User: The target is the phospholipid transport system transporter-binding protein from Sphaerotilus.

Target sequence: MPAMQLPARITVREASAAVRTLASELARQPAGAVVDVDASGLQQFDSSALAVLVDLHRQAAAGGRSLHIDGLPRRLGELARVYGVADLVSSGRQPGGGQGAA

Starting binder sequence: MSKILEKLEMLVEFFDERVEKALEKGEFISEEHREKLRDAIEELLEEAEDSDEDVEPFIKIQLELLNQALKVIEEMEEEEEEEE

A model of the two together, with the target as the first chain:
Amino acid sequence: MPAMQLPARITVREASAAVRTLASELARQPAGAVVDVDASGLQQFDSSALAVLVDLHRQAAAGGRSLHIDGLPRRLGELARVYGVADLVSSGRQPGGGQGAA
Amino acid sequence: MSKILEKLEMLVEFFDERVEKALEKGEFISEEHREKLRDAIEELLEEAEDSDEDVEPFIKIQLELLNQALKVIEEMEEEEEEEE
């Protein structure tokens, strides 16, 4: 099971609460851990979801931890490239899991 | 919702729409709109600093992302102009 999971909705309206919740969970992870974050449940989002992930990456690094993001929605990965943060969220492709659920 | 978050929401909605158009159709933000967006970002950063309440670090990061997107869009437009 992943250590952390993104909620189904992260837009600007939800971003502050999402950061607070996820940062609290991150701070409870073992020191030095590579924390797996499952993004596959994220269904509704805007670029503020990227800001949340960047914030979490920075907090993880400050606490001696790392994040590994899995299952990032394809559209959010496309936004990440334009916003210049693709490296922080770049593992969005999964073997056999790249379905377009449209 | 705070006044800062309301302004941020408007900026994010505008940016995301323009970013998607740039990715799909090569449509970029005009120089006039880029100048206005840069001013709005600066104003919002000042409002966040002027607020003694805790401004979530996420807000500043979101504003950094908006600035980065402006630079990327400007670079894409510059490359397009050179090829034409």

Model: The structures and binding effects that follow, however plausible, are computed rather than measured.

User: The first candidate is P57G, in the binder's helix 3, where the proline grazes target D55. Tighter or looser binding?

Model: Neither, really, in the prediction. Glycine makes no steady target contact, but the proline probably contributed little. The starting design stays.

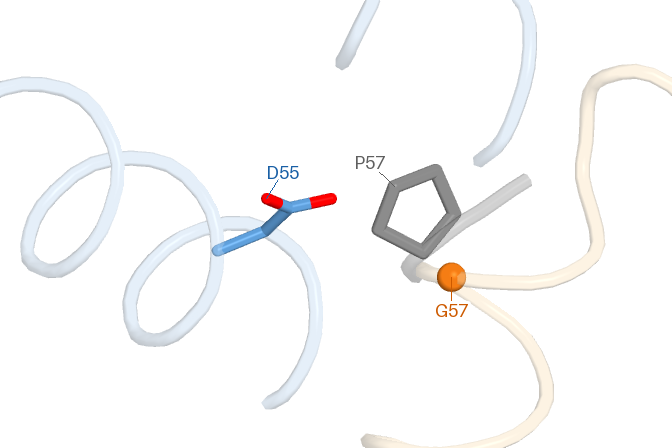
P57G near target D55, with the old side chain gray, the new one orange and target residues blue. Each close-up shows one of several predicted models, with close polar atoms joined by dashes; the text goes by what most predictions agree on, which may be fewer bonds.

User: Binder I73, in helix 3, has no steady target contact. Is binding gained or reduced with I73L?

Model: Gained, as modelled, making this the best design so far. Leucine makes no steady contact either, while binder F58 shifts from target S48 and A51 to S16. The contacts don't explain the gain.

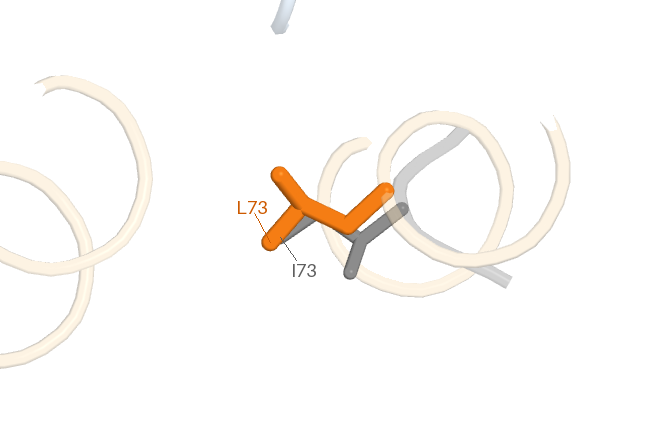
I73L, with no target residue close enough to draw.

User: Binder I61 lies against target A51, V54, D55 and R58, and binder Q68 against target Y83. Does I61T+Q68K at least match the best design so far?

Model: No, it is predicted to fall short. T61 keeps only target A51 and V54, and K68 moves to target V85. The smaller, polar threonine may cover this patch less well, though neither substitution is isolated.

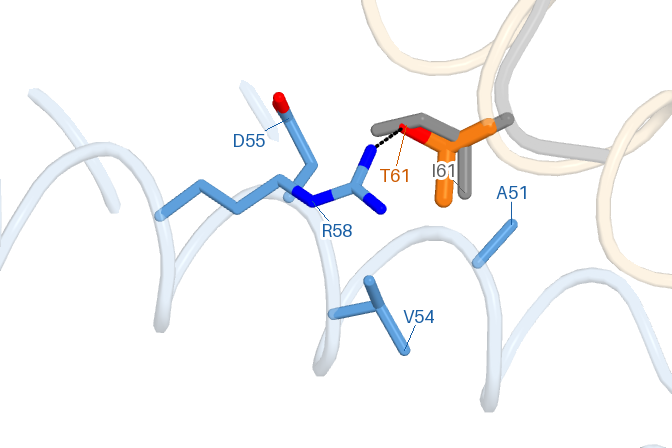
I61T with target A51, V54, D55 and R58.

User: Binder Q62, in helix 3, hydrogen-bonds to target S47 and the S48 backbone, and rests against S48 and A51. Before I order Q62K, does it hurt binding?

Model: Yes, predicted binding suffers badly. Lysine keeps the S47 bond but loses the backbone one, and binder V19 loses target L79 and Y83. Glutamine's neutral amide, which both donates and accepts hydrogen bonds, probably fits better here.

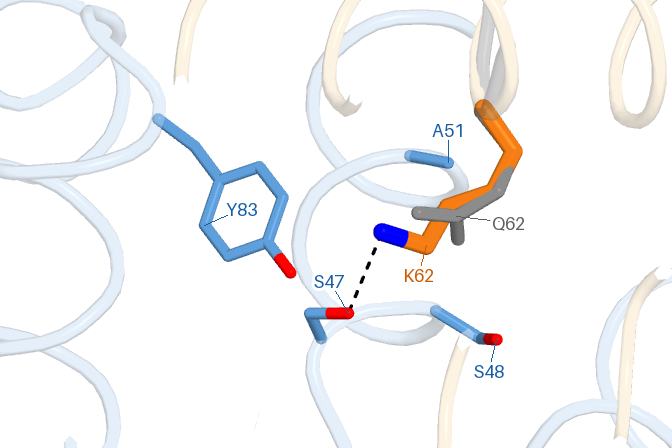
Q62K with target S47, S48, A51 and Y83.

User: Binder M1 touches target R13, and binder F58 touches target A15 and S16. Does M1K+F58Y improve binding, or is it a liability?

Model: Neither; it is predicted to be neutral and isn't kept. K1 has no steady contact, Y58 lies against target A15, S48 and A51, and binder D16 loses its bonds to target S47. Position 58 seems to tolerate either aromatic ring.

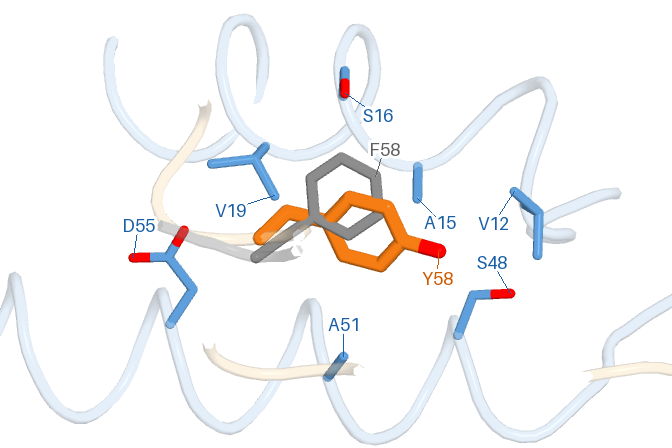
F58Y with target residues including A15, S16, S48 and A51.

User: Binder L8, in helix 1, brushes target V12, and binder A69 sits against target Y83. Does L8P+A69V tend to improve or spoil binding?

Model: It tends to spoil it severely in the prediction, leaving no reliable bound arrangement. Proline may disrupt the helix, or the branched valine may crowd target Y83.

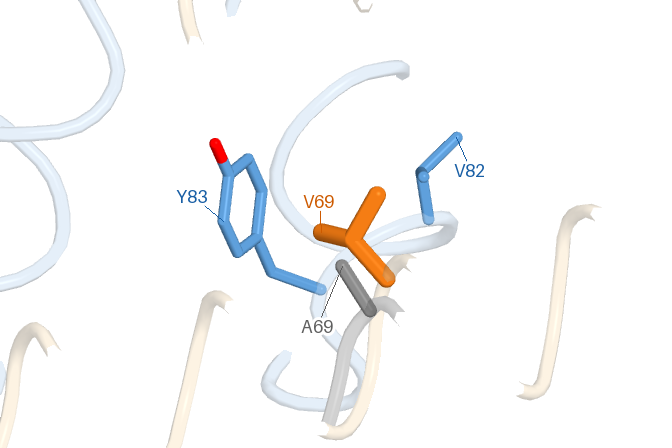
A69V with target V82 and Y83.

User: Binder I61 covers target A51, V54, D55 and R58, and binder L65 meets target L50, A51 and Y83. Tighter or looser after I61G+L65R?

Model: Far looser, as computed, and the binder cannot be placed with confidence. Glycine removes a nonpolar side chain and arginine brings charge to a greasy patch, so either could be responsible.

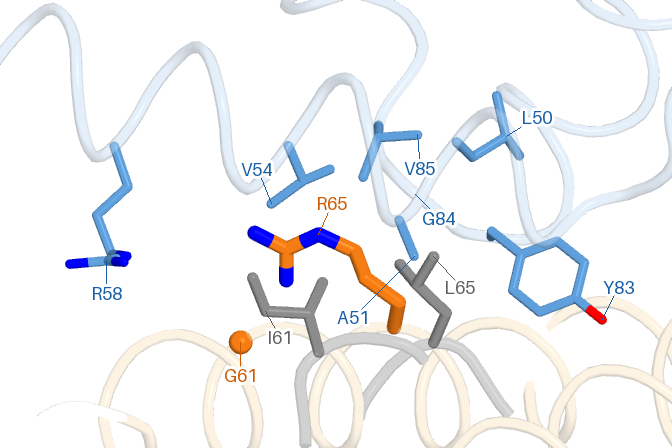
I61G+L65R with target residues including L50, A51, V54 and Y83.

User: Binder L8 only skims target V12, and binder Q68 leans on target Y83. Is binding gained or reduced with L8I+Q68K?

Model: Neither; predicted binding is about unchanged, so I73L alone stays best. I8 sits more firmly on target V12, and K68 keeps Y83. Lysine seems tolerated here, which points to I61T as the likelier cause of the earlier drop.

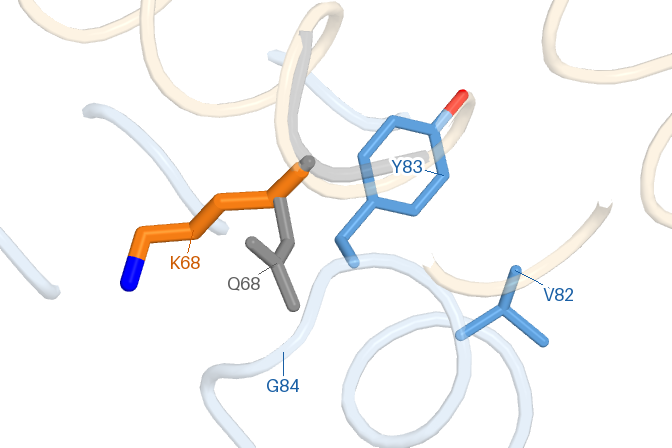
Q68K with target V82, Y83 and G84.

User: Binder V19, in helix 1, contacts target L79, V82 and Y83, while binder loop residue D54 has no steady partner. Does V19A+D54N measure up to the best design so far?

Model: Yes, it is predicted to surpass it, and both substitutions carry forward. A19 keeps only target V82, and N54 has no steady contact. A smaller side chain might let the helix settle, or removing a charge might help, but the contacts don't show why.

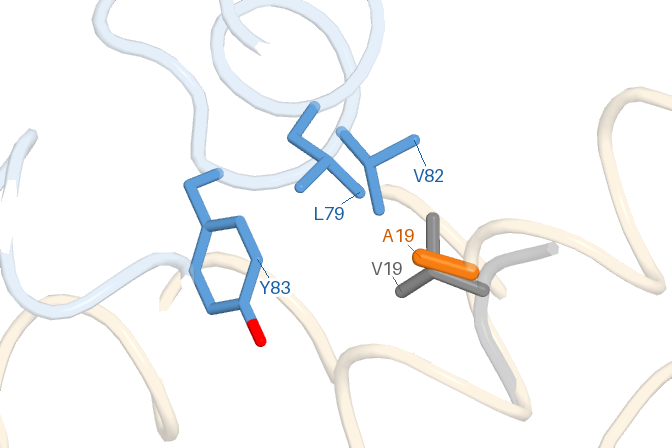
V19A with target L79, V82 and Y83.

User: Binder F15 grazes target Y83, and binder Q68 now rests on target Y83 and G84. Would F15I+Q68R hurt binding?

Model: No, it actually helps in the prediction, and both are kept. I15 still only grazes Y83, while R68 hydrogen-bonds to the target's G84 backbone despite nearing the like-charged target R58. Binder E56 and Q62 also regain bonds to target S16 and S47, respectively. The added bonds may matter, but neither substitution can be credited alone.

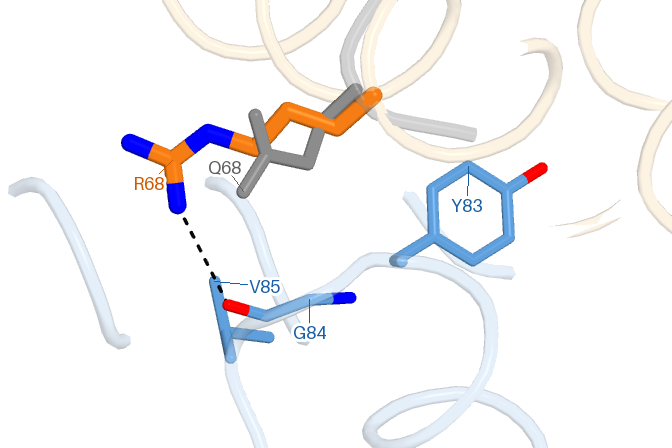
Q68R with target Y83, G84 and V85.

User: Binder Q62 bonds to target S47 and the S48 backbone, and binder V72 touches target V82. Is Q62K+V72K an improvement or a liability?

Model: A large predicted liability. K72 still reaches V82, but K62 makes neither bond and only brushes the target. Losing glutamine's bonds is a likely cause, though charge beside the nonpolar V82 may add to it.

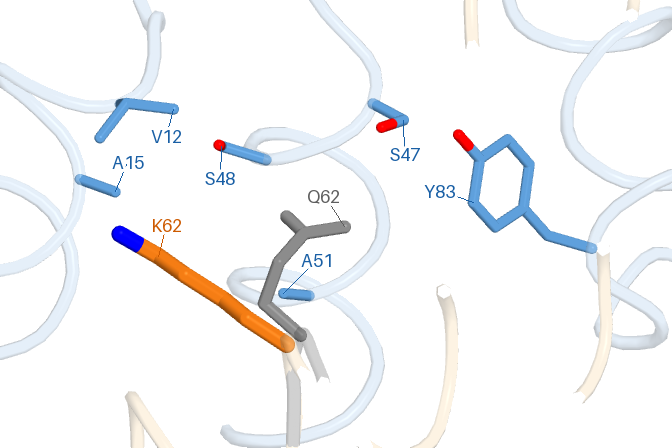
Q62K with target residues including S47, S48 and A51.

User: And does Q62K alone, replacing that same doubly bonded glutamine, improve or spoil the best design so far?

Model: It is predicted to spoil it. Lysine bonds to target S47 and touches S48 and A51, but again misses the S48 backbone bond, suggesting that S47 alone cannot compensate.

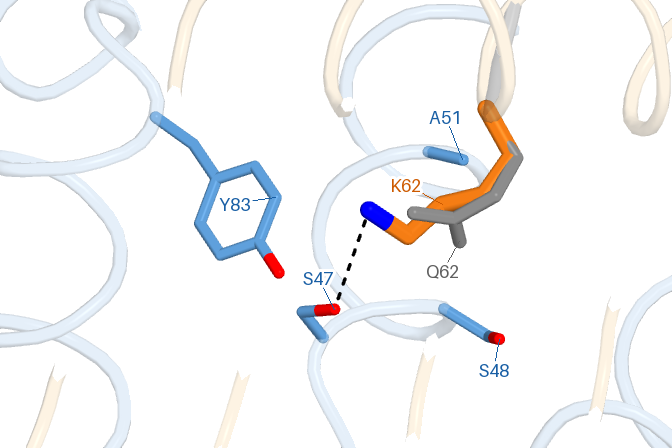
Q62K with target S47, S48, A51 and Y83.

User: Binder E56, in helix 3, hydrogen-bonds to target S16 and forms a salt bridge with target R20. Tighter or looser after E56K?

Model: Tighter, as modelled, so E56K joins the best design so far. Lysine has no steady contact, and binder I61 loses target R58, but binder F58 leaves target S16 for V12, S48 and A51. That repositioning may outweigh the salt bridge, since exposed ion pairs often contribute little.

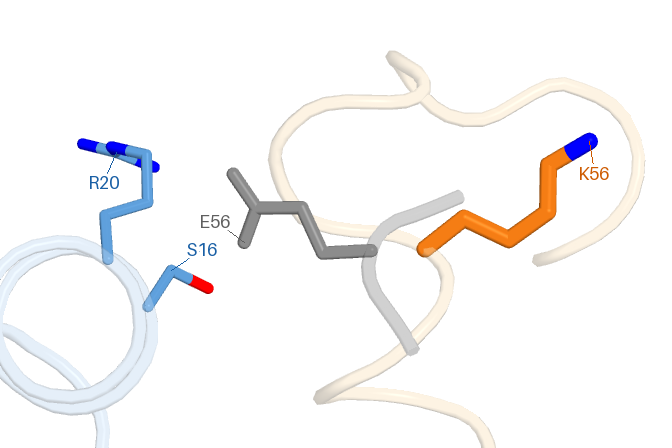
E56K with target S16 and R20.

User: Binder E9 touches target V12 and pairs with target R13, while binder Q62 bonds to the target's S48 backbone. Is binding gained or reduced with E9L+Q62N?

Model: Reduced, in the prediction. L9 keeps V12 but cannot form the salt bridge. N62 touches target S48 and A51 without the backbone bond, probably because asparagine is one carbon shorter. Either loss could matter.

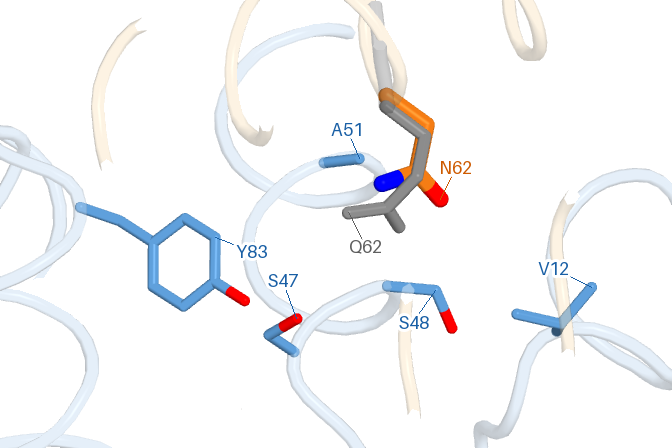
Q62N with target residues including S47, S48 and A51.

User: Binder L8 lightly touches target V12, and binder E9 bridges to target R13. Is L8Y+E9Q at least as good as the best design so far?

Model: No, it is predicted to fall far short. Y8 lies against target V12 and S48, both of which binder F58 loses. Q9 gives up the salt bridge, and binder Q62 its backbone bond. The bulky tyrosine may displace its neighbours, and the lost charge may also count.

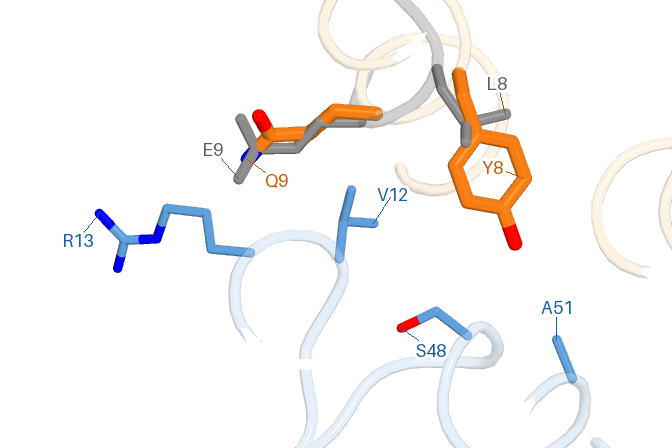
L8Y+E9Q with target V12, R13, S48 and A51.

User: In helix 1, binder D16 hydrogen-bonds to target Y83 and to both the side chain and backbone of target S47. Binder E20 pairs with target R75. Does D16S+E20Q hurt binding?

Model: Yes, predicted binding suffers greatly. S16 only skims target L79 and Y83, and Q20 loses the salt bridge. Serine is probably too short to replace the carboxylate's network, and neutral glutamine cannot form an ion pair; their shares aren't separable.

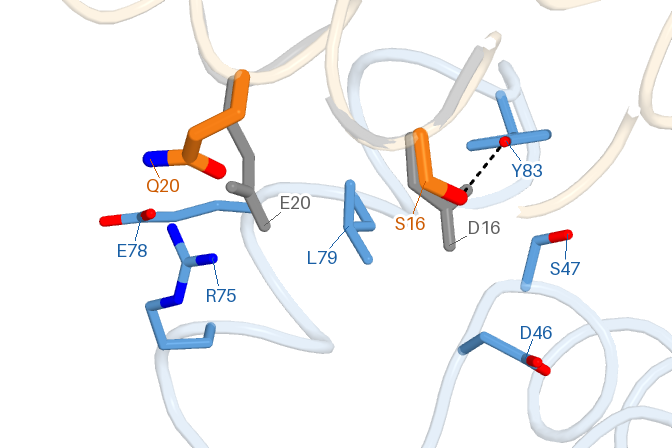
D16S+E20Q with target residues including S47, R75 and Y83.

User: Binder L66, in helix 3, rests against target Y83. Does L66Y improve binding, or is it a liability?

Model: It is a serious predicted liability. Tyrosine still touches Y83, but binder E20 loses its bridge to target R75, and binder Q62 bonds to the side chain of target S48 instead of its backbone. The larger ring probably nudges the interface out of position.

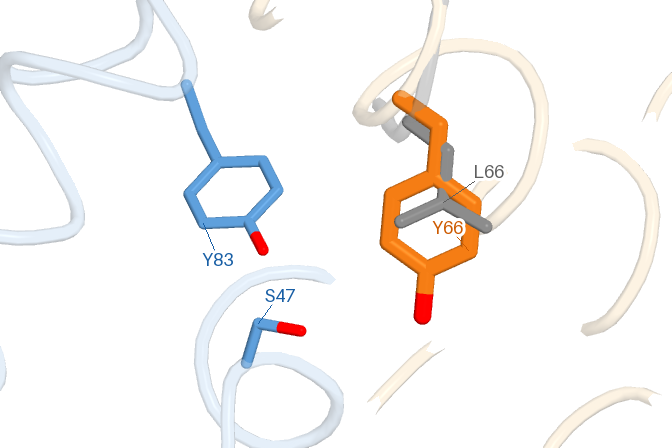
L66Y with target S47 and Y83.

User: Which design is best overall?

Model: The one carrying F15I+V19A+D54N+E56K+Q68R+I73L. It is predicted to bind far better than the starting design, with a confidently modelled interface.

Final sequence: MSKILEKLEMLVEFIDERAEKALEKGEFISEEHREKLRDAIEELLEEAEDSDENVKPFIKIQLELLNRALKVLEEMEEEEEEEE

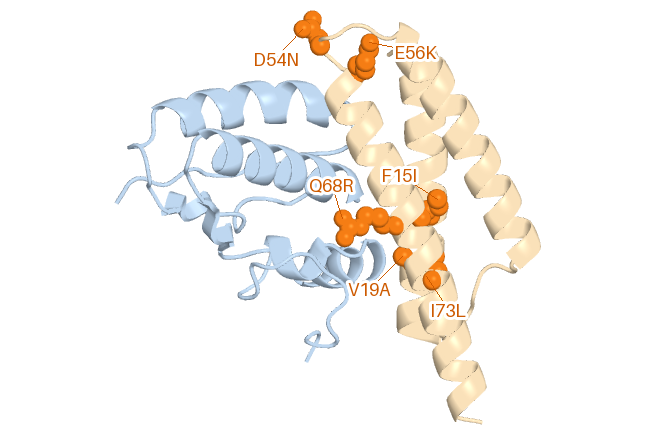
The final complex, with the target pale blue, the binder pale orange and side chains that differ from the start as orange spheres.

User: What does this target want from a binder?

Model: The predictions favor nonpolar side chains of modest size over target L50, A51, V54, V82 and Y83, supplied by binder I61, L65, L66, A69 and V72, with A19 also meeting V82. An aromatic ring at binder 58 suits the surface around target A15, S48 and A51.

They also favor well-placed polar groups on the binder: Q62 for the target's S48 backbone, D16 for target S47 and Y83, and R68 for the G84 backbone. Binder E9 and E20 complement target R13 and R75, whereas the bridge to target R20 appears dispensable. Apart from Q62, much of this rests on paired substitutions.

In the binder, the predictions argue most directly against lysine at 62 and tyrosine at 66. Less certainly, they disfavor shrinking 61, adding charge at 65 or 72, enlarging 69, putting proline or tyrosine at 8, and removing the acids at 9, 16 and 20.